The target is an OsmC family peroxiredoxin from Methanopyri, which may be one domain of the full protein.

Target sequence: MGQVEPRCVFLGDGECEVEFVDGERMRLKSGKVAGPGEVSPLHLLAASALACTVMNAGHALEKEGIEAEVTGEARAEKDERRNVVCSIDIVIRVKPEGDVDPEEVERVARKGAAKCVITRTLGPVIVDVDVEVV

Starting binder, a 90-residue minibinder: GVTEEEIVDAFYKLLKEGKDKEAAKALAKFLQKTLYKYPPPEIVEYKAKAIVEFNKSFGDKESVETDMKHVLKKGTQKQKKEFLNLLESN

Predicted starting complex, target first:
Amino acid sequence: MGQVEPRCVFLGDGECEVEFVDGERMRLKSGKVAGPGEVSPLHLLAASALACTVMNAGHALEKEGIEAEVTGEARAEKDERRNVVCSIDIVIRVKPEGDVDPEEVERVARKGAAKCVITRTLGPVIVDVDVEVV
Amino acid sequence: GVTEEEIVDAFYKLLKEGKDKEAAKALAKFLQKTLYKYPPPEIVEYKAKAIVEFNKSFGDKESVETDMKHVLKKGTQKQKKEFLNLLESN
């Protein structure tokens, strides 16, 4: 059984500190007060979906013997009226080594990305994953 | 061609009529061909049902409009027509 047990303390004024594991801490600001360069819970949600997707795509490529540079970016949209995240758009960019069929690279990466536990778990949030072979 | 407004109207109508299961089935079929081509059908059905329940909980057309914009980001006109036909056949 896989478990993670982060802890969190409220610091006041829209700020908290999360400890993911012993000694690995991050300060967060609520989205209402976060400025440029400050991290909010929304950033963590988007980043978790992104990282999980990139890692699953990369793993699938490795299993097929395709060496590639795999990167990604995400954009999460919050509907302020409903106070929900309504979408997360993810772009995975794959730069394969050697002379590999780009359609096969894309197919393998997309199948891998689809195994991400986080995007599978997010029910009503519309998650769009694009794969670009560069 | 098929418009976003036509699909939103048809989807919202099913929710108002309590035809949640029919709306979820149509949505799952569309998603399986577009945004969620690779996940297993069980995951796609779960997500479609979740979207229906979520939108029903807000009870307004504006929520459907917002979420359908993202749902319909992908898909050919043929796929969107099939989606609309399924929604309207109930």

All the structures described here are models, and every shift in binding is a computed forecast, not a laboratory result.

The first variant is built on the starting binder, which serves as the reference, and carries three mutations: p.Lys47Trp and p.Ala50Leu in helix 3, and p.Thr66Asn in helix 4. It ranks far worse in the predictions, so the reference stays as it is. In the reference, the binder's Lys47 side chain hydrogen-bonds to the backbone of the target's Thr119 and Leu122 and lies against Arg120. Ala50 sits on the target's Gly123 and Pro124, while Thr66 makes only faint contact with Asp79, Arg82 and Cys86. The model finds no dependable placement for the variant, so its new contacts cannot be read. Two small or slender side chains in helix 3 become bulky ones, and crowding may be part of the problem, but the three mutations cannot be separated here.

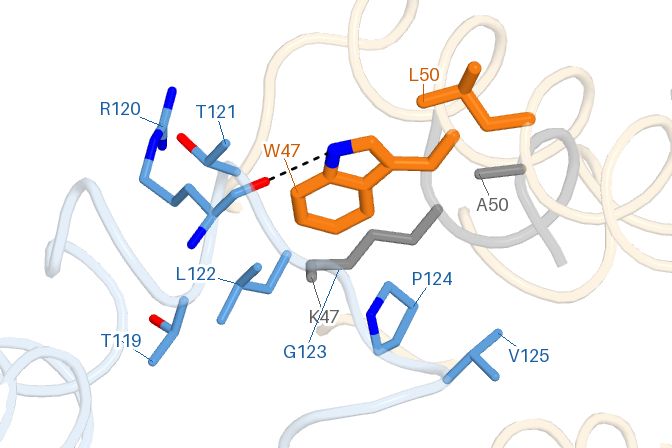
Close-up of p.Lys47Trp and p.Ala50Leu, with the old side chains in gray, the new ones in orange and the target's Thr119 through Val125 in blue. The close-ups each come from a single predicted structure, whose polar contacts are dashed; a bond that most other predictions lack is treated as absent in the text.

The next variant has a single mutation, p.Lys47Glu, in the middle of helix 3. It is computed to be strongly unfavorable and is not kept. This position is where the reference's lysine reaches the backbone of the target's Thr119 and Leu122 and lies along Arg120. Glutamate is shorter and carries the opposite charge, so it probably cannot replace those hydrogen bonds. A negative charge might be expected to suit Arg120, yet any such attraction does not rescue the variant: the model again gives no trustworthy pose. Because this mutation stands alone, it shows that changing Lys47 can be enough to spoil the predicted binding.

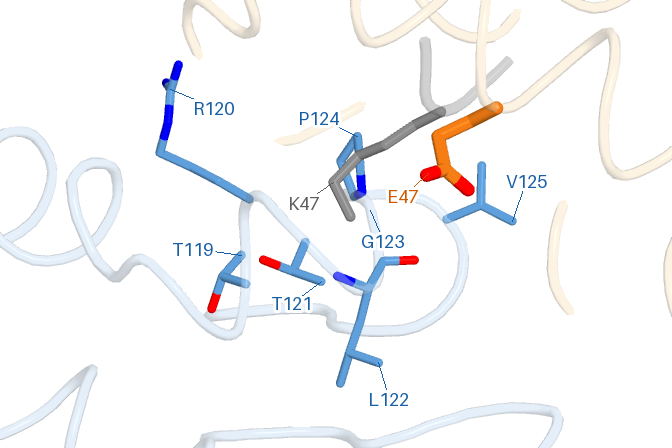
Close-up of p.Lys47Glu beside the target's Thr119 through Val125.

Another variant combines p.Ile43Asp and p.Tyr46Lys in helix 3 with p.Val64Leu in helix 4. It is a much poorer predicted binder than the reference, which is retained. In the reference, Ile43 rests on the target's Arg120, and the Tyr46 side chain hydrogen-bonds to the backbone of Thr121 while its ring covers Gly123. Val64 has no lasting contact with the target. The variant's position on the target is too uncertain to say what Asp43 or Lys46 does instead. A plausible reason for the drop is that two side chains offering nonpolar or aromatic surface are exchanged for charged ones, although the share of each mutation remains unknown.

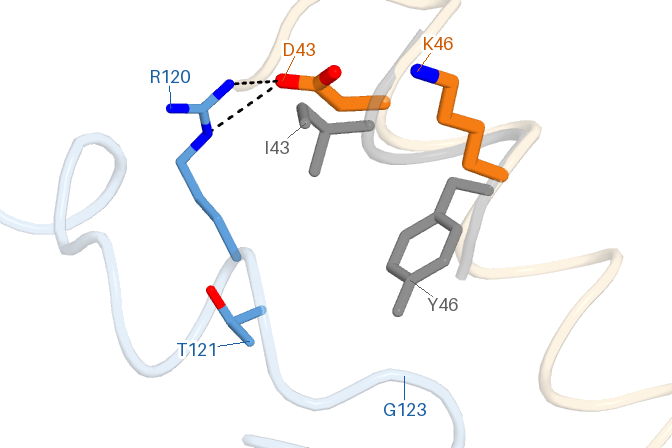
Close-up of p.Ile43Asp and p.Tyr46Lys near the target's Arg120, Thr121 and Gly123.

The following variant joins p.Tyr38Trp, in a loop, to p.Phe54Val in helix 3 and p.Asp67Asn in helix 4. Its predicted ranking is far worse, and none of the three is adopted. The reference's Tyr38 lies against the target's Arg110 and Lys111, Phe54 covers Val84 and Pro124, and Asp67 forms a salt bridge with Arg82 while also touching Ile126. Asparagine has no charge, so the salt bridge to Arg82 cannot persist, and valine offers less surface than phenylalanine. Either loss could contribute. With no reliable pose and three simultaneous mutations, the blame cannot be divided, and tryptophan at position 38 is not judged on its own.

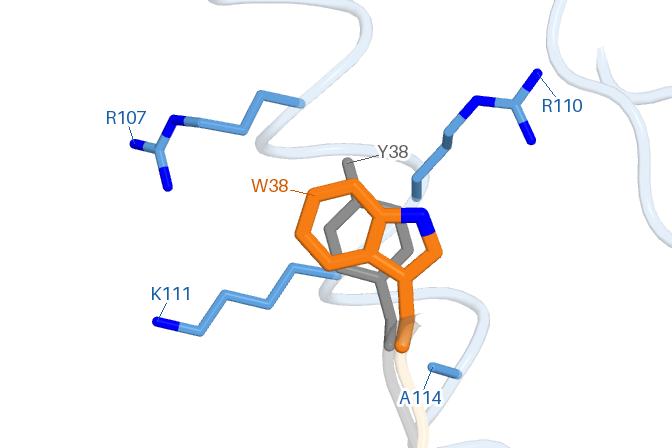
Close-up of p.Tyr38Trp near the target's Arg107, Arg110, Lys111 and Ala114.

Next come p.Glu5Lys and p.Glu6Asp, both in helix 1, together with p.Phe54Arg in helix 3. This variant is a better predicted binder, and all three mutations pass into the new reference. Residues 5 and 6 have no steady contact with the target before or after. At position 54, phenylalanine covers the target's Val84 and Pro124; arginine keeps both contacts, and its side chain adds hydrogen bonds to the backbone of Val85 and Pro124. It also sits near Arg82, a like charge that would normally count against it. The new hydrogen bonds may outweigh that cost, but the gain belongs to the trio, since no variant tests Arg54 alone. Elsewhere, Tyr38 reaches Arg107, Phe58 reaches Val84 and His70 hydrogen-bonds to Ser87, while Lys47 no longer lies against Arg120.

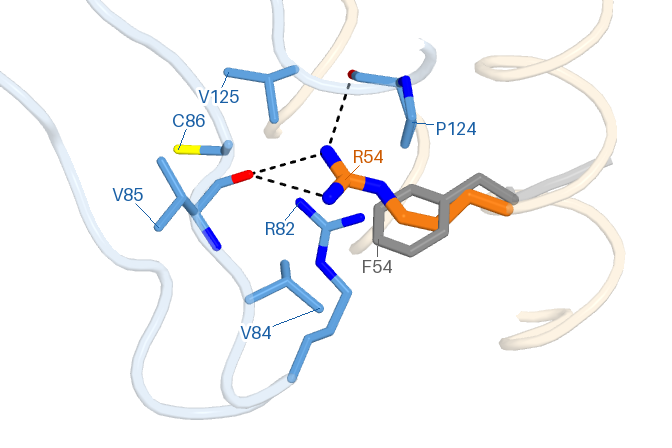
Close-up of p.Phe54Arg near the target's Arg82, Val84, Val85, Cys86, Pro124 and Val125.

On this updated reference, one variant makes the single mutation p.Val71Ile in helix 4. It is predicted to be harmless, ranking about level, so the reference keeps its valine. Val71 touches the target's Ile126, and isoleucine does the same. The two side chains are both nonpolar and differ little in size, which probably explains the small effect. The binder's neighboring His70 also comes up against Cys86, with no clear benefit in the ranking.

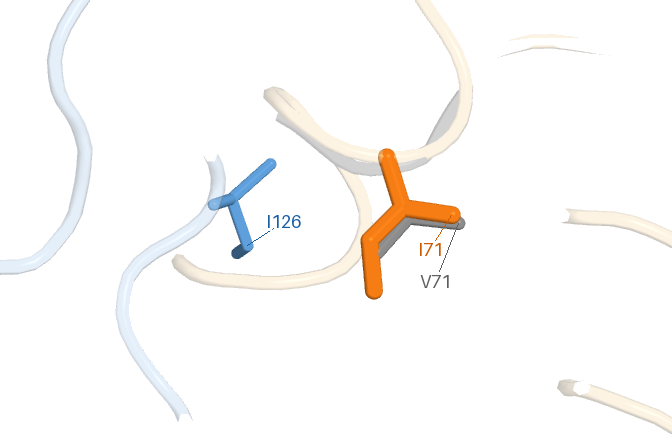
Close-up of p.Val71Ile beside the target's Ile126.

The variant after that carries p.Tyr38Gln in a loop, p.Phe58Glu in helix 3 and p.Asp60Gln in the loop that follows the helix. The combination is predicted to be very harmful and is dropped. In the reference, Tyr38 spans the target's Arg107, Arg110 and Lys111, Phe58 covers Arg82 and Val84, and Asp60 forms a salt bridge with Arg81. The modelled variant has no settled arrangement at the interface. Glutamine is uncharged, so it cannot keep the salt bridge at position 60, and two aromatic rings disappear as well. Any of these changes might matter; this variant alone does not say which.

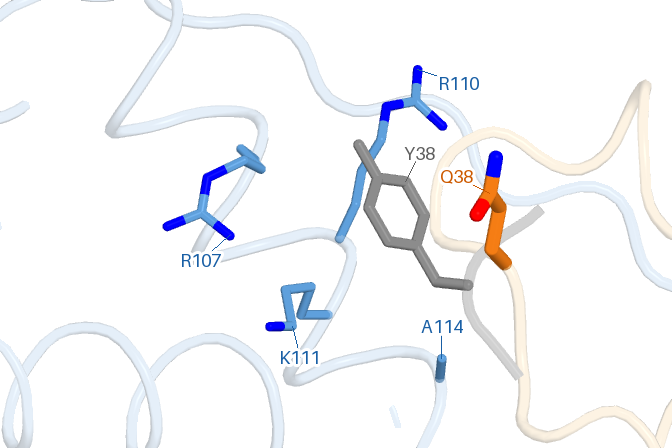
Close-up of p.Tyr38Gln, with the variant laid onto the earlier design's pose, near the target's Arg107, Arg110, Lys111 and Ala114.

A further variant changes only helix 3, with p.Glu45Lys. It ranks far worse by computation, and the reference is unchanged. Neither glutamate nor lysine at this position has a steady contact with the target. Two contacts are lost elsewhere: the binder's Tyr38 no longer lies against Arg107, and Lys73 gives up its salt bridge with Asp128. The mutation reverses a charge, but nothing at position 45 itself accounts for so large a drop, and the contacts leave the cause open.

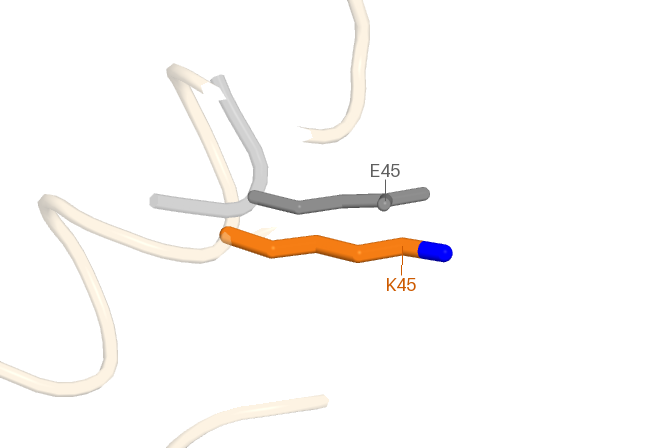
Close-up of p.Glu45Lys, where no target residue is close enough to be drawn.

Then comes p.Phe58Glu by itself, near the end of helix 3. It is computed to be strongly unfavorable, and phenylalanine stays. Phe58 covers the target's Arg82 and Val84; Glu58 has no lasting contact with either. One might hope that glutamate would pair with Arg82, but the model shows no such pairing. The likely reason for the loss is that a broad aromatic surface gives way to a smaller, charged side chain. Tyr38 and Lys47 gain contacts with Ala114 and Arg120, which do not make up for it. The result also shows that this mutation is enough to do serious predicted harm in the earlier combination with changes at 38 and 60.

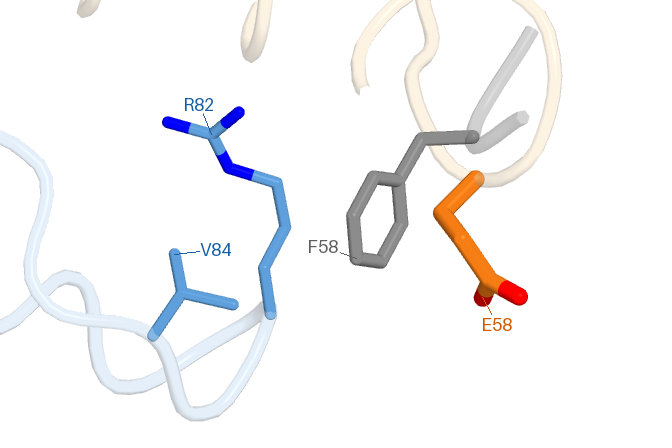
Close-up of p.Phe58Glu near the target's Arg82 and Val84.

The next variant has three mutations in helix 3: p.Ile43Tyr, p.Arg54Lys and p.Phe58Gln. It is a far poorer predicted binder, so none is carried forward. The reference has Ile43 on the target's Arg120, Arg54 on Val84 and Pro124 with side-chain hydrogen bonds to the backbone of Val85 and Pro124, and Phe58 on Arg82 and Val84. No dependable pose emerges for the variant. Glutamine, like glutamate, lacks the aromatic surface of Phe58, which may well contribute. Lysine keeps the positive charge at 54, but its own effect cannot be isolated.

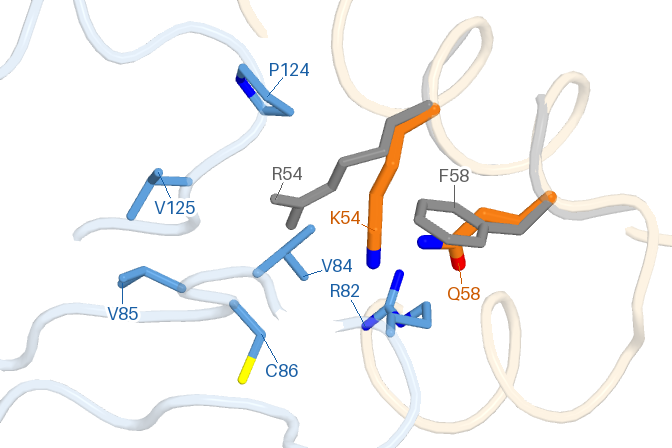
Close-up of p.Arg54Lys and p.Phe58Gln, with the variant laid onto the earlier design's pose, near the target's Arg82, Val84, Val85, Cys86, Pro124 and Val125.

A single mutation follows in the same helix, p.Ile51Tyr. It ranks far worse in the predictions, and isoleucine is retained. Ile51 sits firmly on the target's Pro124, whereas Tyr51 only grazes it. Tyrosine is larger and has a polar hydroxyl, so it probably fits this nonpolar contact less well. Lys47 picks up Gly123 and Lys73 touches Asp128, but Tyr38 loses Arg107 and Asp67 loses Ile126.

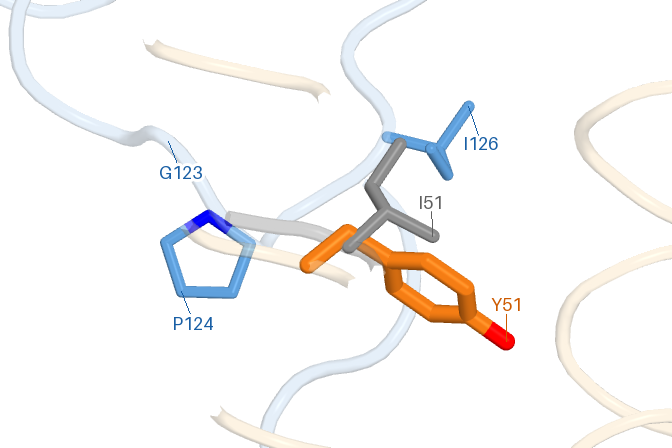
Close-up of p.Ile51Tyr near the target's Gly123, Pro124 and Ile126.

Another triple variant has p.Leu35His in a loop, p.Arg54Ser in helix 3 and p.Lys69Val in helix 4. It is predicted to be very harmful, and the reference stands. Leu35 lies on the target's Asp128, Arg54 makes the contacts already described with Val84, Val85 and Pro124, and Lys69 has no steady contact. Serine is much shorter than arginine and probably cannot reach the same partners. That is only one possible contribution, because the variant's pose is unreliable and the mutations arrive together.

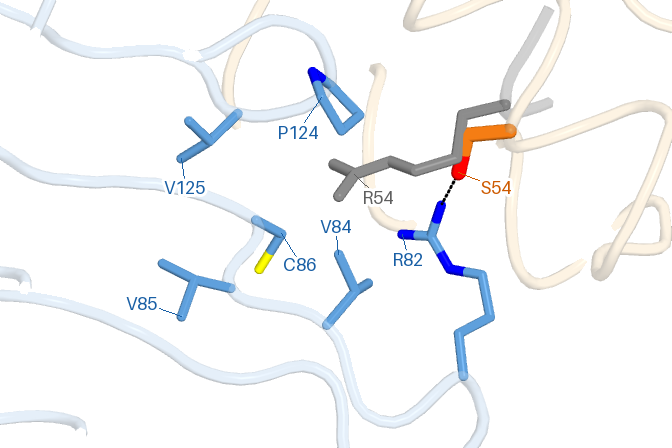
Close-up of p.Arg54Ser near the target's Arg82, Val84, Val85, Cys86, Pro124 and Val125.

The variant that follows alters one loop residue, p.Pro39Leu. It is computed to be favorable, and Leu39 joins the reference. Proline and leucine both rest on the target's Ala114, so the direct contact is of the same kind. The differences lie nearby: the binder's Pro40 now meets Arg120, and Lys47 lies against both Arg120 and Gly123, while Tyr38 lets go of Arg107. Leucine is nonpolar like proline but lacks its rigid ring, which may let this loop settle better against the target. As the only mutation, it can be credited with the predicted gain.

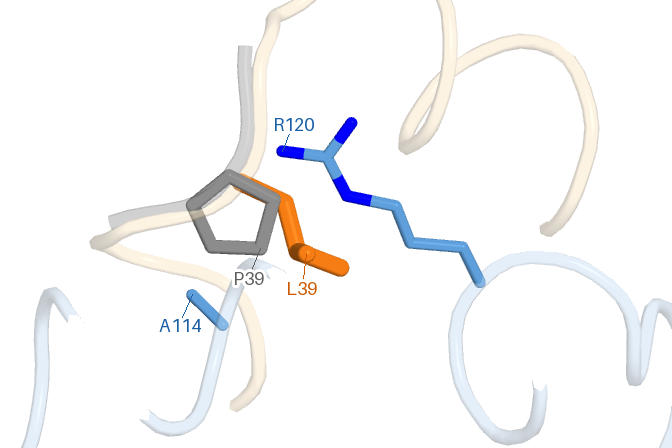
Close-up of p.Pro39Leu near the target's Ala114 and Arg120.

With leucine in place, the next variant makes p.Asp60Glu in the loop after helix 3. It ranks worse in the predictions, and aspartate remains. Both acids form a salt bridge with the target's Arg81, so that bond does not explain the difference. Glutamate is longer, and the extra length may disturb the fit around it: Ser63 trades its hydrogen bond with Arg81 for one with Arg82, Lys47 leaves Arg120, and Lys74 comes near the like-charged Arg110. Thr66 gains contact with Cys86.

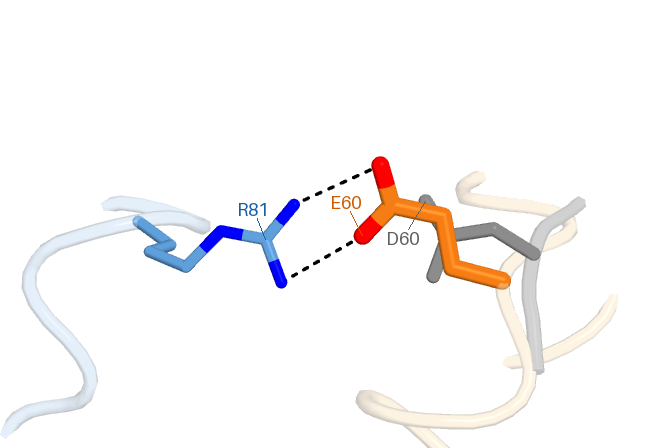
Close-up of p.Asp60Glu beside the target's Arg81.

The mutation p.Glu45Lys now returns, alone, on the reference that contains Leu39. This time it ranks about the same, and it is not adopted. Residue 45 still has no lasting contact with the target. Lys47 loses Arg120 and Asp67 loses Ile126, apparently at little predicted cost. The same mutation was strongly unfavorable when position 39 was proline, so its effect depends on the background, for reasons the contacts do not reveal.

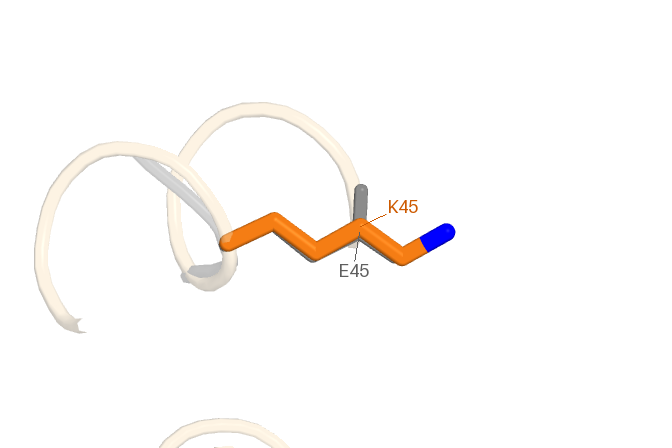
Close-up of p.Glu45Lys in the Leu39 background, where no target residue is close enough to be drawn.

One more variant changes a loop glycine, p.Gly75Ala. It is predicted to be harmless, and the reference keeps glycine. Neither residue has a steady contact with the target, and alanine adds only a small methyl group, which fits the minor effect. Around it, Ser63 shifts its hydrogen bond from Arg81 to Arg82, His70 touches Cys86 and Lys74 touches Asp128, without a clear change in ranking.

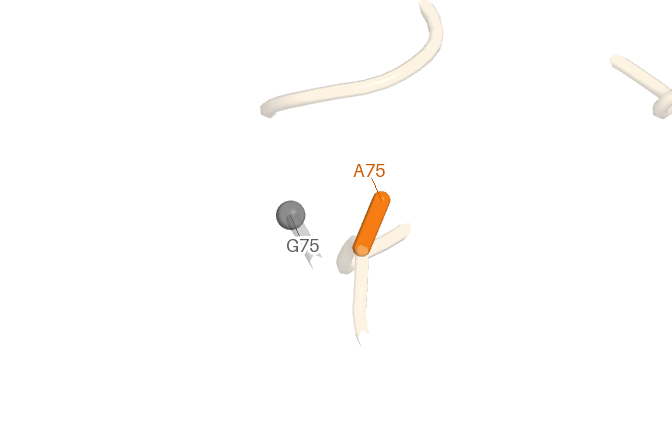
Close-up of p.Gly75Ala, where no target residue is close enough to be drawn.

The best design overall is therefore the reference carrying p.Glu5Lys, p.Glu6Asp, p.Pro39Leu and p.Phe54Arg, and it is a far better predicted binder than the starting one.

Best binder: GVTEKDIVDAFYKLLKEGKDKEAAKALAKFLQKTLYKYLPPEIVEYKAKAIVERNKSFGDKESVETDMKHVLKKGTQKQKKEFLNLLESN

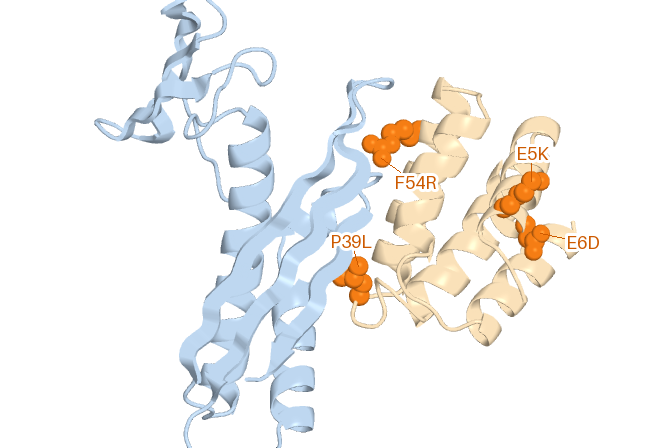
The whole modelled complex, with the target in pale blue, the binder in pale orange and the side chains that differ from the start as orange spheres.

For this target, the predictions favor a binder whose helix 3 lies along the target's 119–124 stretch. Lysine at 47 is the clearest requirement: it bonds to the backbone of Thr119 and Leu122, and glutamate alone undoes the predicted binding. Isoleucine at 51 suits Pro124 better than tyrosine does. Phenylalanine at 58 should stay aromatic, since glutamate alone fails against Arg82 and Val84. At 54, a long arginine that reaches the backbone of Val85 and Pro124 looks promising, though it was only ever tested alongside other mutations.

In the loop before helix 3, a nonpolar residue at 39 suits Ala114, with leucine preferred to proline. Tyr38, Ile43 and Tyr46 make sensible contacts, but their replacements were always tested in combination, so keeping them is a cautious choice, not a proven need.

Charge should follow the target's own pattern. Acids suit Arg81 and Arg82: Asp60 is preferred to glutamate, while Glu62 and Asp67 also form salt bridges there. The binder's Lys73 and Lys74 face Asp89, Asp128 and Asp130, and were never varied. Position 71 accepts valine or isoleucine against Ile126, and position 75 tolerates glycine or alanine. What the predictions warn against most clearly is reversing the charge at 47, losing the aromatic ring at 58 or placing tyrosine at 51. They also advise retesting mutations away from the interface, such as p.Glu45Lys, whenever the background changes.